The target was a response regulator from Alphaproteobacteria.

Target sequence: MARVLVVEDEFVIALNASMLLEDEGMLVDTAYDGAEALEMIVSNPPSLIVTDYMMPVMDGLELITALRRQGWRGPIILATAISEDRLPSNYKGGHDAYISKPYMAGDFVSLVKELLARAGQ

Starting nanobody, numbered sequentially along the chain: QVQLQESGGGLVQPGGSLRLSCAASGRIPNPIYVSWFRQAPGKEREFVATALEKSGKTFYADSVQGRFTVSRDNAKNTVYLQMNSLKPEDTAVYYCAIGSRDSSGNREYYWGQGTQVTVSS

Structure prediction before any mutation:
């Protein structure tokens, strides 16, 4: 059974994302900033990460950069209201997919399933 | 079946305060969070506040930030919503909700019946 980590600083957005994935039979954990997420990933690596960009303490791009530098190789979805072409120019990429918020529930679920399937889940 | 019961609602003047309580009729296994939602007539239910069980981290809707405080009295196993500086816009039915995991790790959601808060001159 695939374990997904949702990293999102807004409680209701995190809850809604979690419920959508749980309805598909996934186990879902939530972290509410990048530092909390990093601690959880180190102690119990998930099958896939969905992260927002703008979060307190450690933002989603910092999280992605830290994970890739540490050698974590799983799929990462960047889910944010900020369009991909407006991401900081010094961000080197490290996410495997992007989805714009607000997103359609079906598009979100399909993207997560696609990446899990490619990673062998 | 465990039921949630809210109390402490009522009629209050603008600028006044109320404290809502949320109590469960029995033990809820592995609680994750306690949340407050509200629904005004003709509107969708909206998020108000949450407290996470493990970390104690709290979240507030922008409309109530700085005026409402969620807290827990562990001795009484009761969760509170302290509502200060109340405005007519806070008039709604307030619901307590608890997110938990059952013995198999599946998420379970419990909702209360609601308590009316009316802010009027």
């Amino acid at each position: 059974m695939a374990r997904v980590l949702v990293v999102e600083d807004e409680f209701v957005i995190a809850l809604n994302a979690s419920m959508l994935l749980e309805d598909e039979g996934m186990l879902v954990d939530t972290a509410y900033d990048g530092a909390e997420a990093l601690e959880m990933i180190v102690s119990n690596p998930p099958s896939l990460i969905v992260t927002d960009y703008m979060m307190p303490v450690m933002d989603g791009l910092e999280l992605i950069t830290a994970l890739r530098r540490q050698g974590w190789r799983g799929p990462i979805i960047l889910a944010t209201a900020i369009s991909e072409d407006r991401l900081p120019s010094n961000y080197k990429g490290g996410h495997d997919a992007y989805i714009s918020k607000p997103y359609m529930a079906g598009d979100f679920v399909s993207l997560v399933k696609e990446l899990l399937a490619r990673a062998g889940q | 079946q465990v039921q949630l019961q809210e109390s402490g609602g009522g009629l209050v003047q603008p600028g006044g305060s109320l404290r809502l309580s949320c109590a469960a009729s029995g033990r809820i296994p592995n609680p994750i969070y306690v949340s407050w939602f509200r629904q005004a007539p003709g509107k969708e239910r909206e998020f108000v506040a949450t407290a996470l069980e493990k970390s104690g981290k709290t979240f507030y809707a922008d409309s109530v930030q700085g005026r409402f405080t969620v807290s827990r009295d562990n001795a009484k196993n009761t969760v509170y919503l302290q509502m200060n500086s109340l405005k007519p816009e806070d008039t709604a039915v307030y619901y307590c909700a608890i997110g938990s995991r059952d013995s198999s790790g599946n998420r379970e959601y419990y909702w209360g019946q609601g308590t009316q808060v009316t802010v009027s001159s």

All structures and binding effects described here were computed, and none was measured.

The first design, L52S+R107D, altered two binder loops. In CDR2, L52 had rested against target Y32; in CDR3, R107 had packed against target E22, formed a salt bridge with it and hydrogen-bonded to the backbone of target V28. The pair was predicted to be strongly deleterious, and no reliable complex emerged. Aspartate probably repelled E22, although losing the leucine may also have mattered.

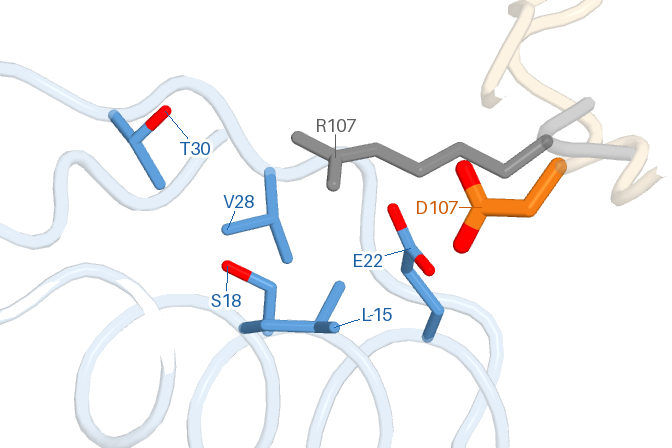
R107D overlaid on the starting pose, with the old side chain gray, the new one orange and target L15, S18, E22, V28 and T30 blue. Here and below, any dashes link polar atoms that lie close in one sampled model; some don't hold up in repeat predictions, and the text doesn't count them.

The starting nanobody remained the template, the best design so far. F59H changed a CDR2 ring that had lain against target F11 and Y32. The prediction was strongly deleterious, with the binder's placement uncertain. Histidine, being smaller and more polar, was probably a poor partner for this aromatic patch.

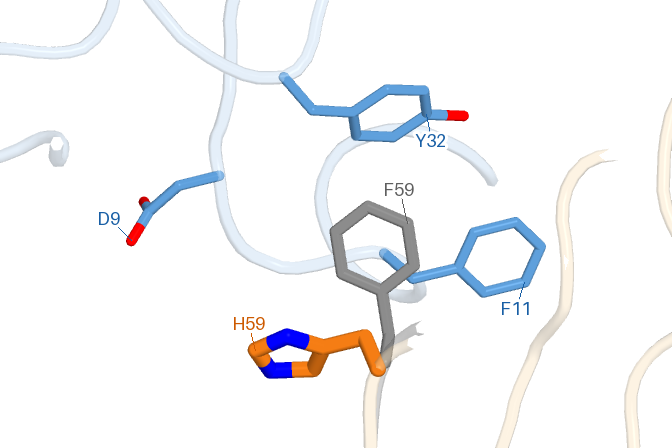
F59H overlaid on the template's pose, near target D9, F11 and Y32.

Y33L+R107H replaced a CDR1 tyrosine that had contacted target F11 and L15, along with the arginine paired with target E22. It was predicted to be highly deleterious and gave no dependable structure. A short, mostly uncharged histidine was unlikely to keep the salt bridge, but its effect could not be separated from that of Y33L.

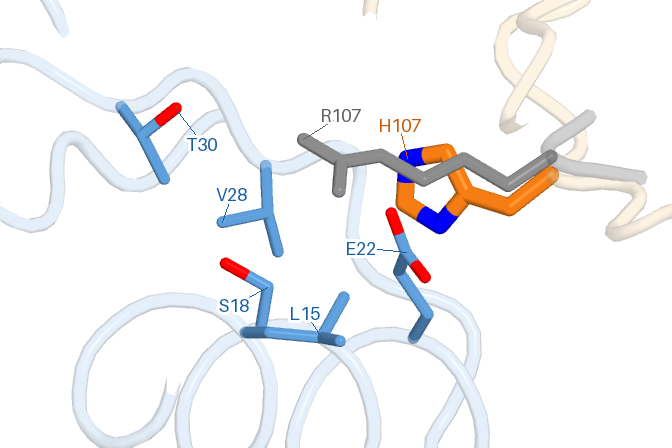
R107H overlaid on the template's pose, near target E22, V28 and T30.

F59R put arginine in place of the ring touching target F11 and Y32. A large deleterious effect was predicted, and the binding mode was unresolved. As with histidine, a polar replacement appeared unable to supply the packing of phenylalanine, even with acidic target D9 nearby.

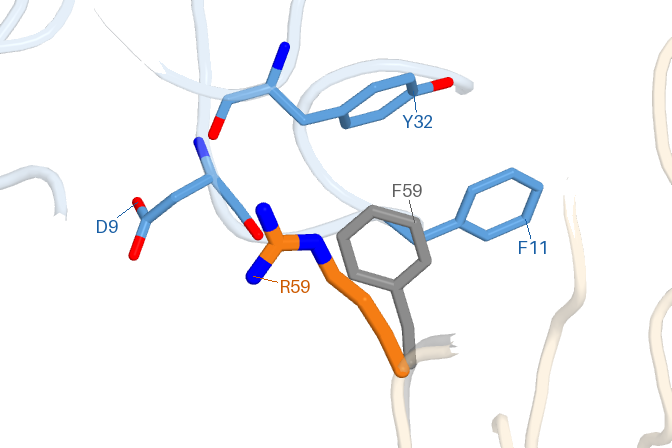
F59R overlaid on the template's pose, near target D9, F11 and Y32.

Y33L+R107K exchanged the tyrosine beside target F11 and L15 and the arginine linking target E22 and V28. This combination was predicted to be strongly deleterious, with no credible bound arrangement. Keeping the positive charge was not enough here: lysine may have lacked arginine's hydrogen-bonding reach, or position 33 may have needed a ring.

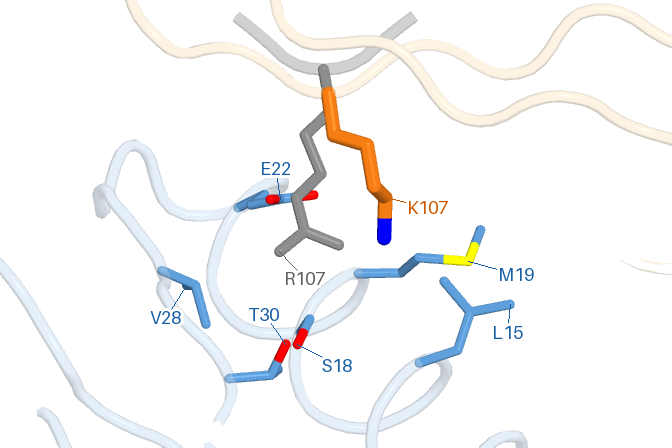
R107K overlaid on the template's pose, near target E22, V28 and T30.

Y33A+Y109D substituted two binder tyrosines. Y33 had touched target F11 and L15, while Y109 in CDR3 had leaned on target M19 and hydrogen-bonded to E22. The computed effect was severely deleterious, and new contacts could not be assigned. Both changes removed aromatic surface, and the aspartate may also have been repelled by E22.

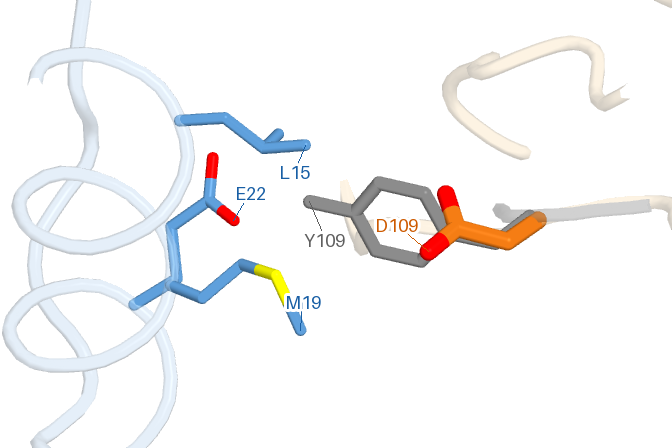
Y109D overlaid on the template's pose, near target L15, M19 and E22.

T50F+R107V changed a CDR2 threonine adjoining target F11 and the arginine that engaged target E22 and V28. Together they were predicted to be highly deleterious, leaving the complex poorly defined. Valine could not form the salt bridge, and phenylalanine may have crowded F11.

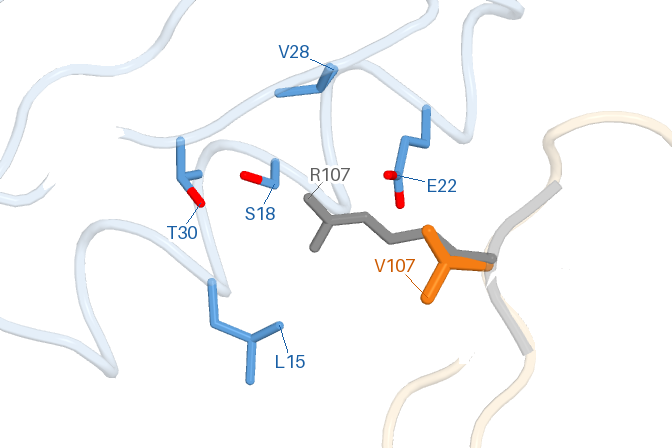
R107V overlaid on the template's pose, near target E22, V28 and T30.

Y33F removed the hydroxyl from the ring lying against target F11 and L15. It was predicted to be strongly beneficial, and this design became the template. F33 touched the same residues, so no new contact explained the gain. Plausibly, the ring kept its fit while avoiding the cost of burying a polar group against a hydrophobic helix face.

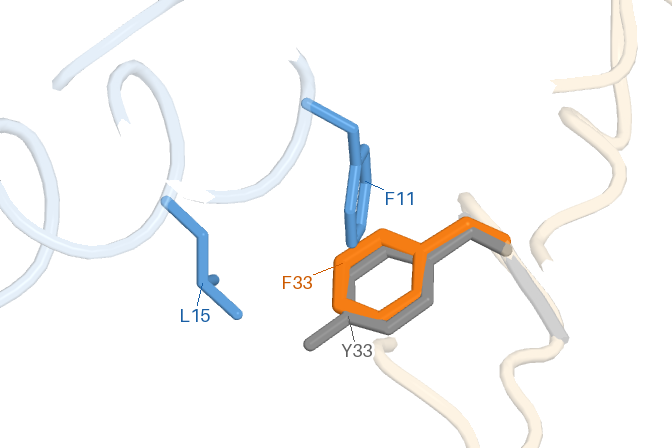
Y33F beside target F11 and L15.

F33K+F59H replaced two rings around target F11, of which F33 had also touched target L15 and F59 target Y32. The pair was predicted to be severely deleterious, and the binder could not be placed reliably. F59H had already been unfavorable alone, and a lysine in these nonpolar surroundings was probably a further liability.

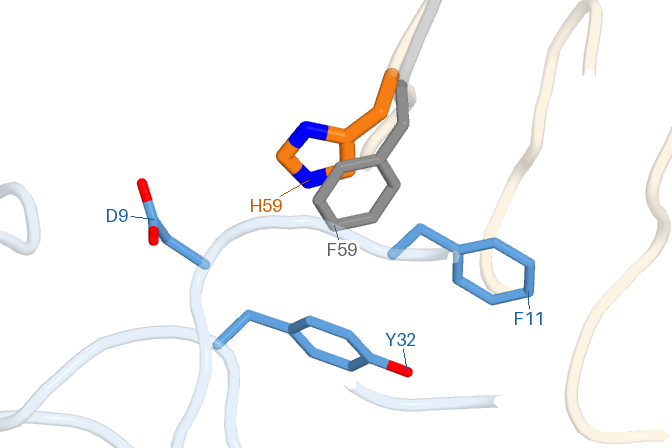
F59H overlaid on the template's pose, near target D9, F11 and Y32.

In I28L+N106H, binder I28 in CDR1 had made no lasting target contact, and N106 in CDR3 had only grazed target L27. A beneficial effect was predicted, and both changes entered the template. L28 still lacked a steady partner, whereas H106 packed against target M1 and L27. The ring may have extended the interface, although neither change was tested alone.

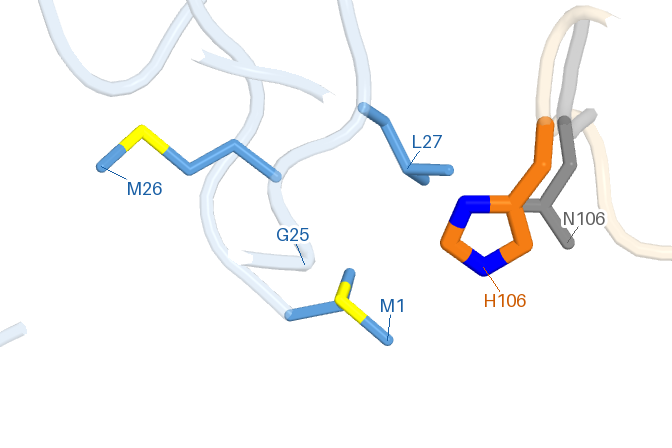
N106H beside target M1, G25, M26 and L27.

L52I+S103D altered the leucine on target Y32 and a CDR3 serine without persistent target contact. The design was predicted to be deleterious and was not kept. I52 reached target F11 as well as Y32, and D103 remained unengaged, so the contacts did not explain the result. Isoleucine's branching or the added negative charge facing an acidic target may have been responsible.

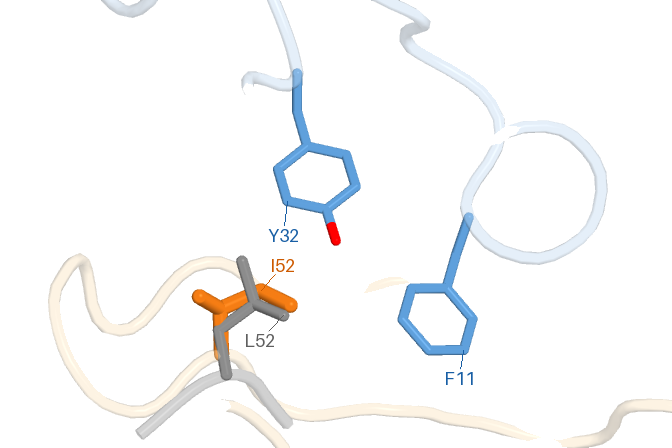
L52I beside target F11 and Y32.

P31V+I32L changed adjacent CDR1 residues, neither of which had consistently touched the target. The prediction was beneficial, and both were carried forward. V31 and L32 made no steady target contact either, but binder L52 now reached target F11. The changes may have acted indirectly, adjusting the loop leading into F33 and the packing around it.

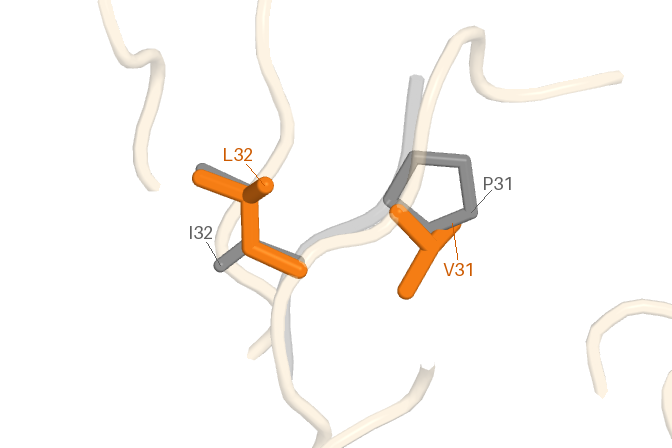
P31V+I32L, with no target residue close enough to be drawn.

R107M replaced the arginine that, in this template, packed and formed a salt bridge with target E22 and hydrogen-bonded to target T30. This single change was predicted to be strongly deleterious and yielded no trustworthy complex. Methionine offered a long chain without charge or hydrogen-bond donors, suggesting that arginine's polar tip was the important feature, consistent with the earlier paired changes.

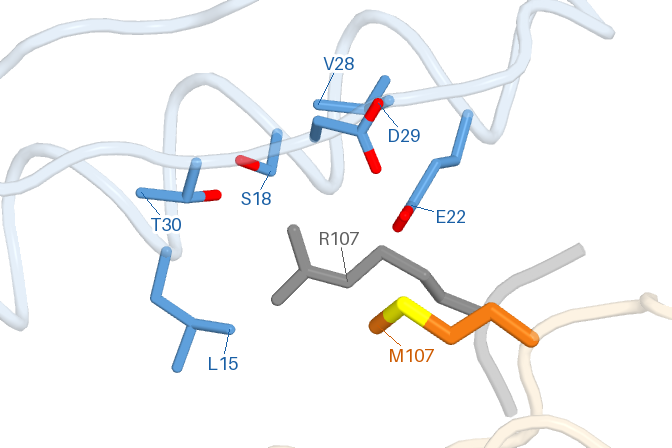
R107M overlaid on the template's pose, near target E22, V28 and T30.

Y109G changed the tyrosine that by now lay across target L15, M19 and E22 and hydrogen-bonded to E22. The modelled effect was highly deleterious, with no settled binding mode. Glycine could supply neither the packing nor the side-chain hydrogen bond, and it may also have loosened CDR3.

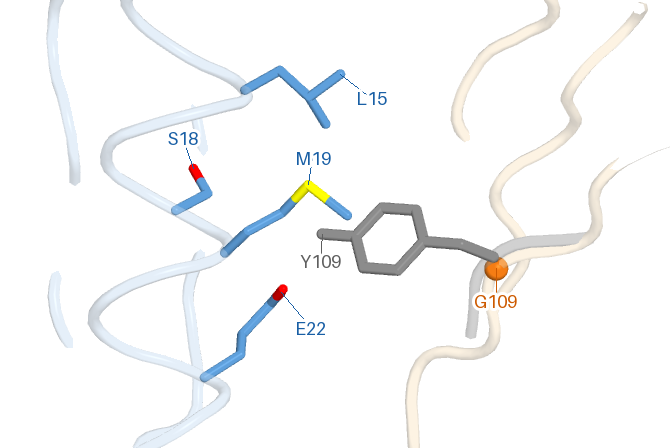
Y109G overlaid on the template's pose, near target L15, M19 and E22.

G105M+Y109R altered a CDR3 glycine that had brushed target L27 and the tyrosine covering target L15, M19 and E22. It was predicted to be strongly deleterious, and its contacts remained uncertain. Arginine might have paired with E22 but probably suited the nonpolar residues poorly; replacing the glycine could also have strained the loop.

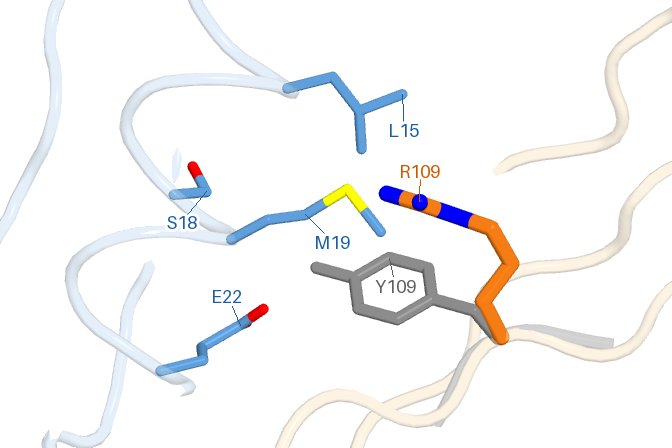
Y109R overlaid on the template's pose, near target L15, M19 and E22.

F59Y+Y109A added a hydroxyl to the ring on target F11 and Y32 and shortened the side chain on target L15, M19 and E22. A large deleterious effect was predicted, without a dependable structure. Given the Y109G result, losing that ring could have sufficed, so the effect of F59Y itself stayed unknown.

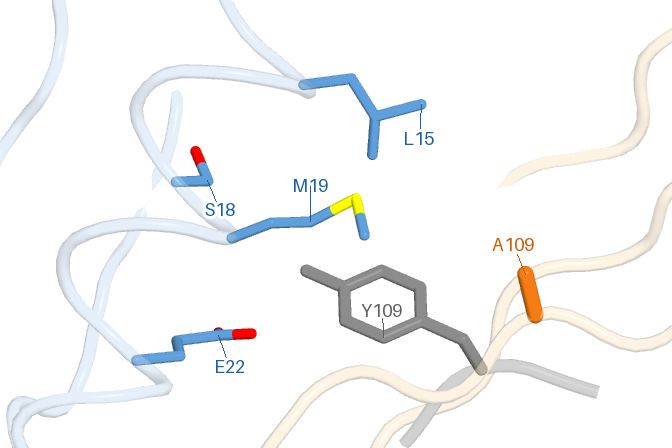
Y109A near target L15, S18, M19 and E22.

L32I+F33Y restored two starting residues in CDR1, where L32 had lacked steady target contact and F33 had rested on target F11 and L15. The reversal was predicted to be deleterious. Y33 kept both partners, but binder L52 lost contact with target F11 even though V31 remained. This hinted that L32 supported that packing, although the returning hydroxyl could also have explained the decline.

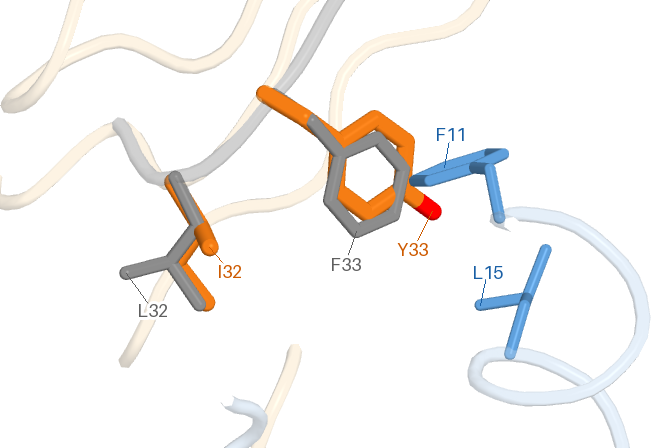
L32I+F33Y with target F11 and L15.

F33Y+Y109S changed the ring against target F11 and L15 and the one against target L15, M19 and E22. The combination was predicted to be severely deleterious, and no convincing complex resulted. Serine kept a hydroxyl but was probably too short to reach E22 or cover the helix, while F33Y undid a favorable change.

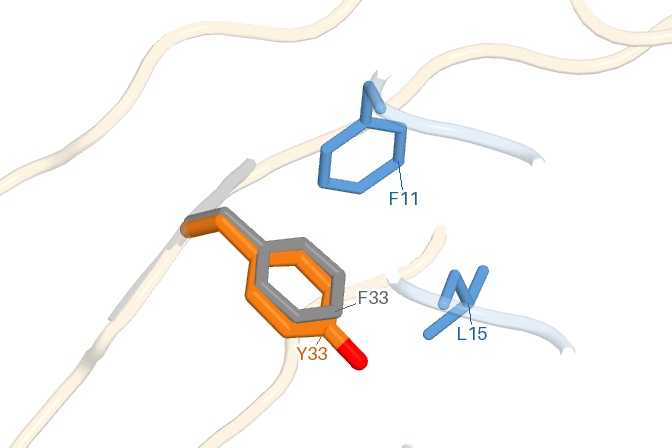
F33Y overlaid on the template's pose, near target F11 and L15.

The best design overall carried I28L+P31V+I32L+Y33F+N106H. Together these changes were predicted to be strongly beneficial relative to the start, and the interface was modelled with confidence.

Final sequence: QVQLQESGGGLVQPGGSLRLSCAASGRLPNVLFVSWFRQAPGKEREFVATALEKSGKTFYADSVQGRFTVSRDNAKNTVYLQMNSLKPEDTAVYYCAIGSRDSSGHREYYWGQGTQVTVSS

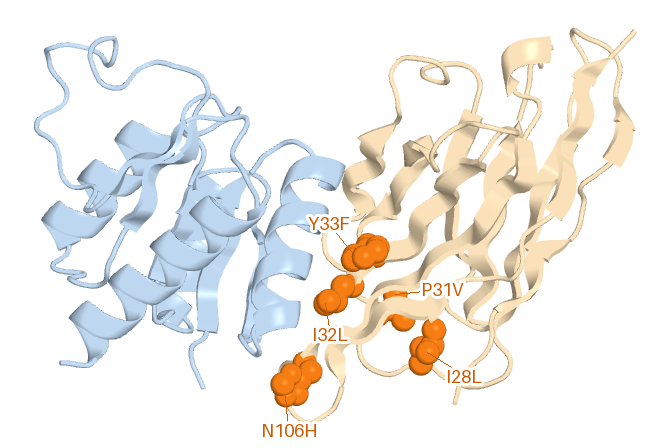
The final complex, with the target pale blue, the binder pale orange and side chains that differ from the start as orange spheres.

Against this target, the predictions favored a largely hydrophobic cluster of binder F33, F47, T50, L52 and F59 around target F11, extending to V12, L15 and Y32. Phenylalanine was preferred to tyrosine at position 33, and to histidine or arginine at 59. Framework F47 was never varied, and T50 and L52 were changed only alongside other residues, so their requirements were less certain.

In CDR3, the predictions favored arginine at 107 to pair with target E22, and tyrosine at 109 to cover target L15 and M19 while hydrogen-bonding to E22. Binder R101, also never varied, formed a salt bridge with target D29 and a hydrogen bond to the V28 backbone. I28L+N106H, which placed a ring on target M1 and L27, and P31V+I32L were favored as pairs. The changes to avoid, by these predictions, were polar or charged side chains in the cluster around F11, loss of the arginine at 107 and loss of the aromatic ring at 109.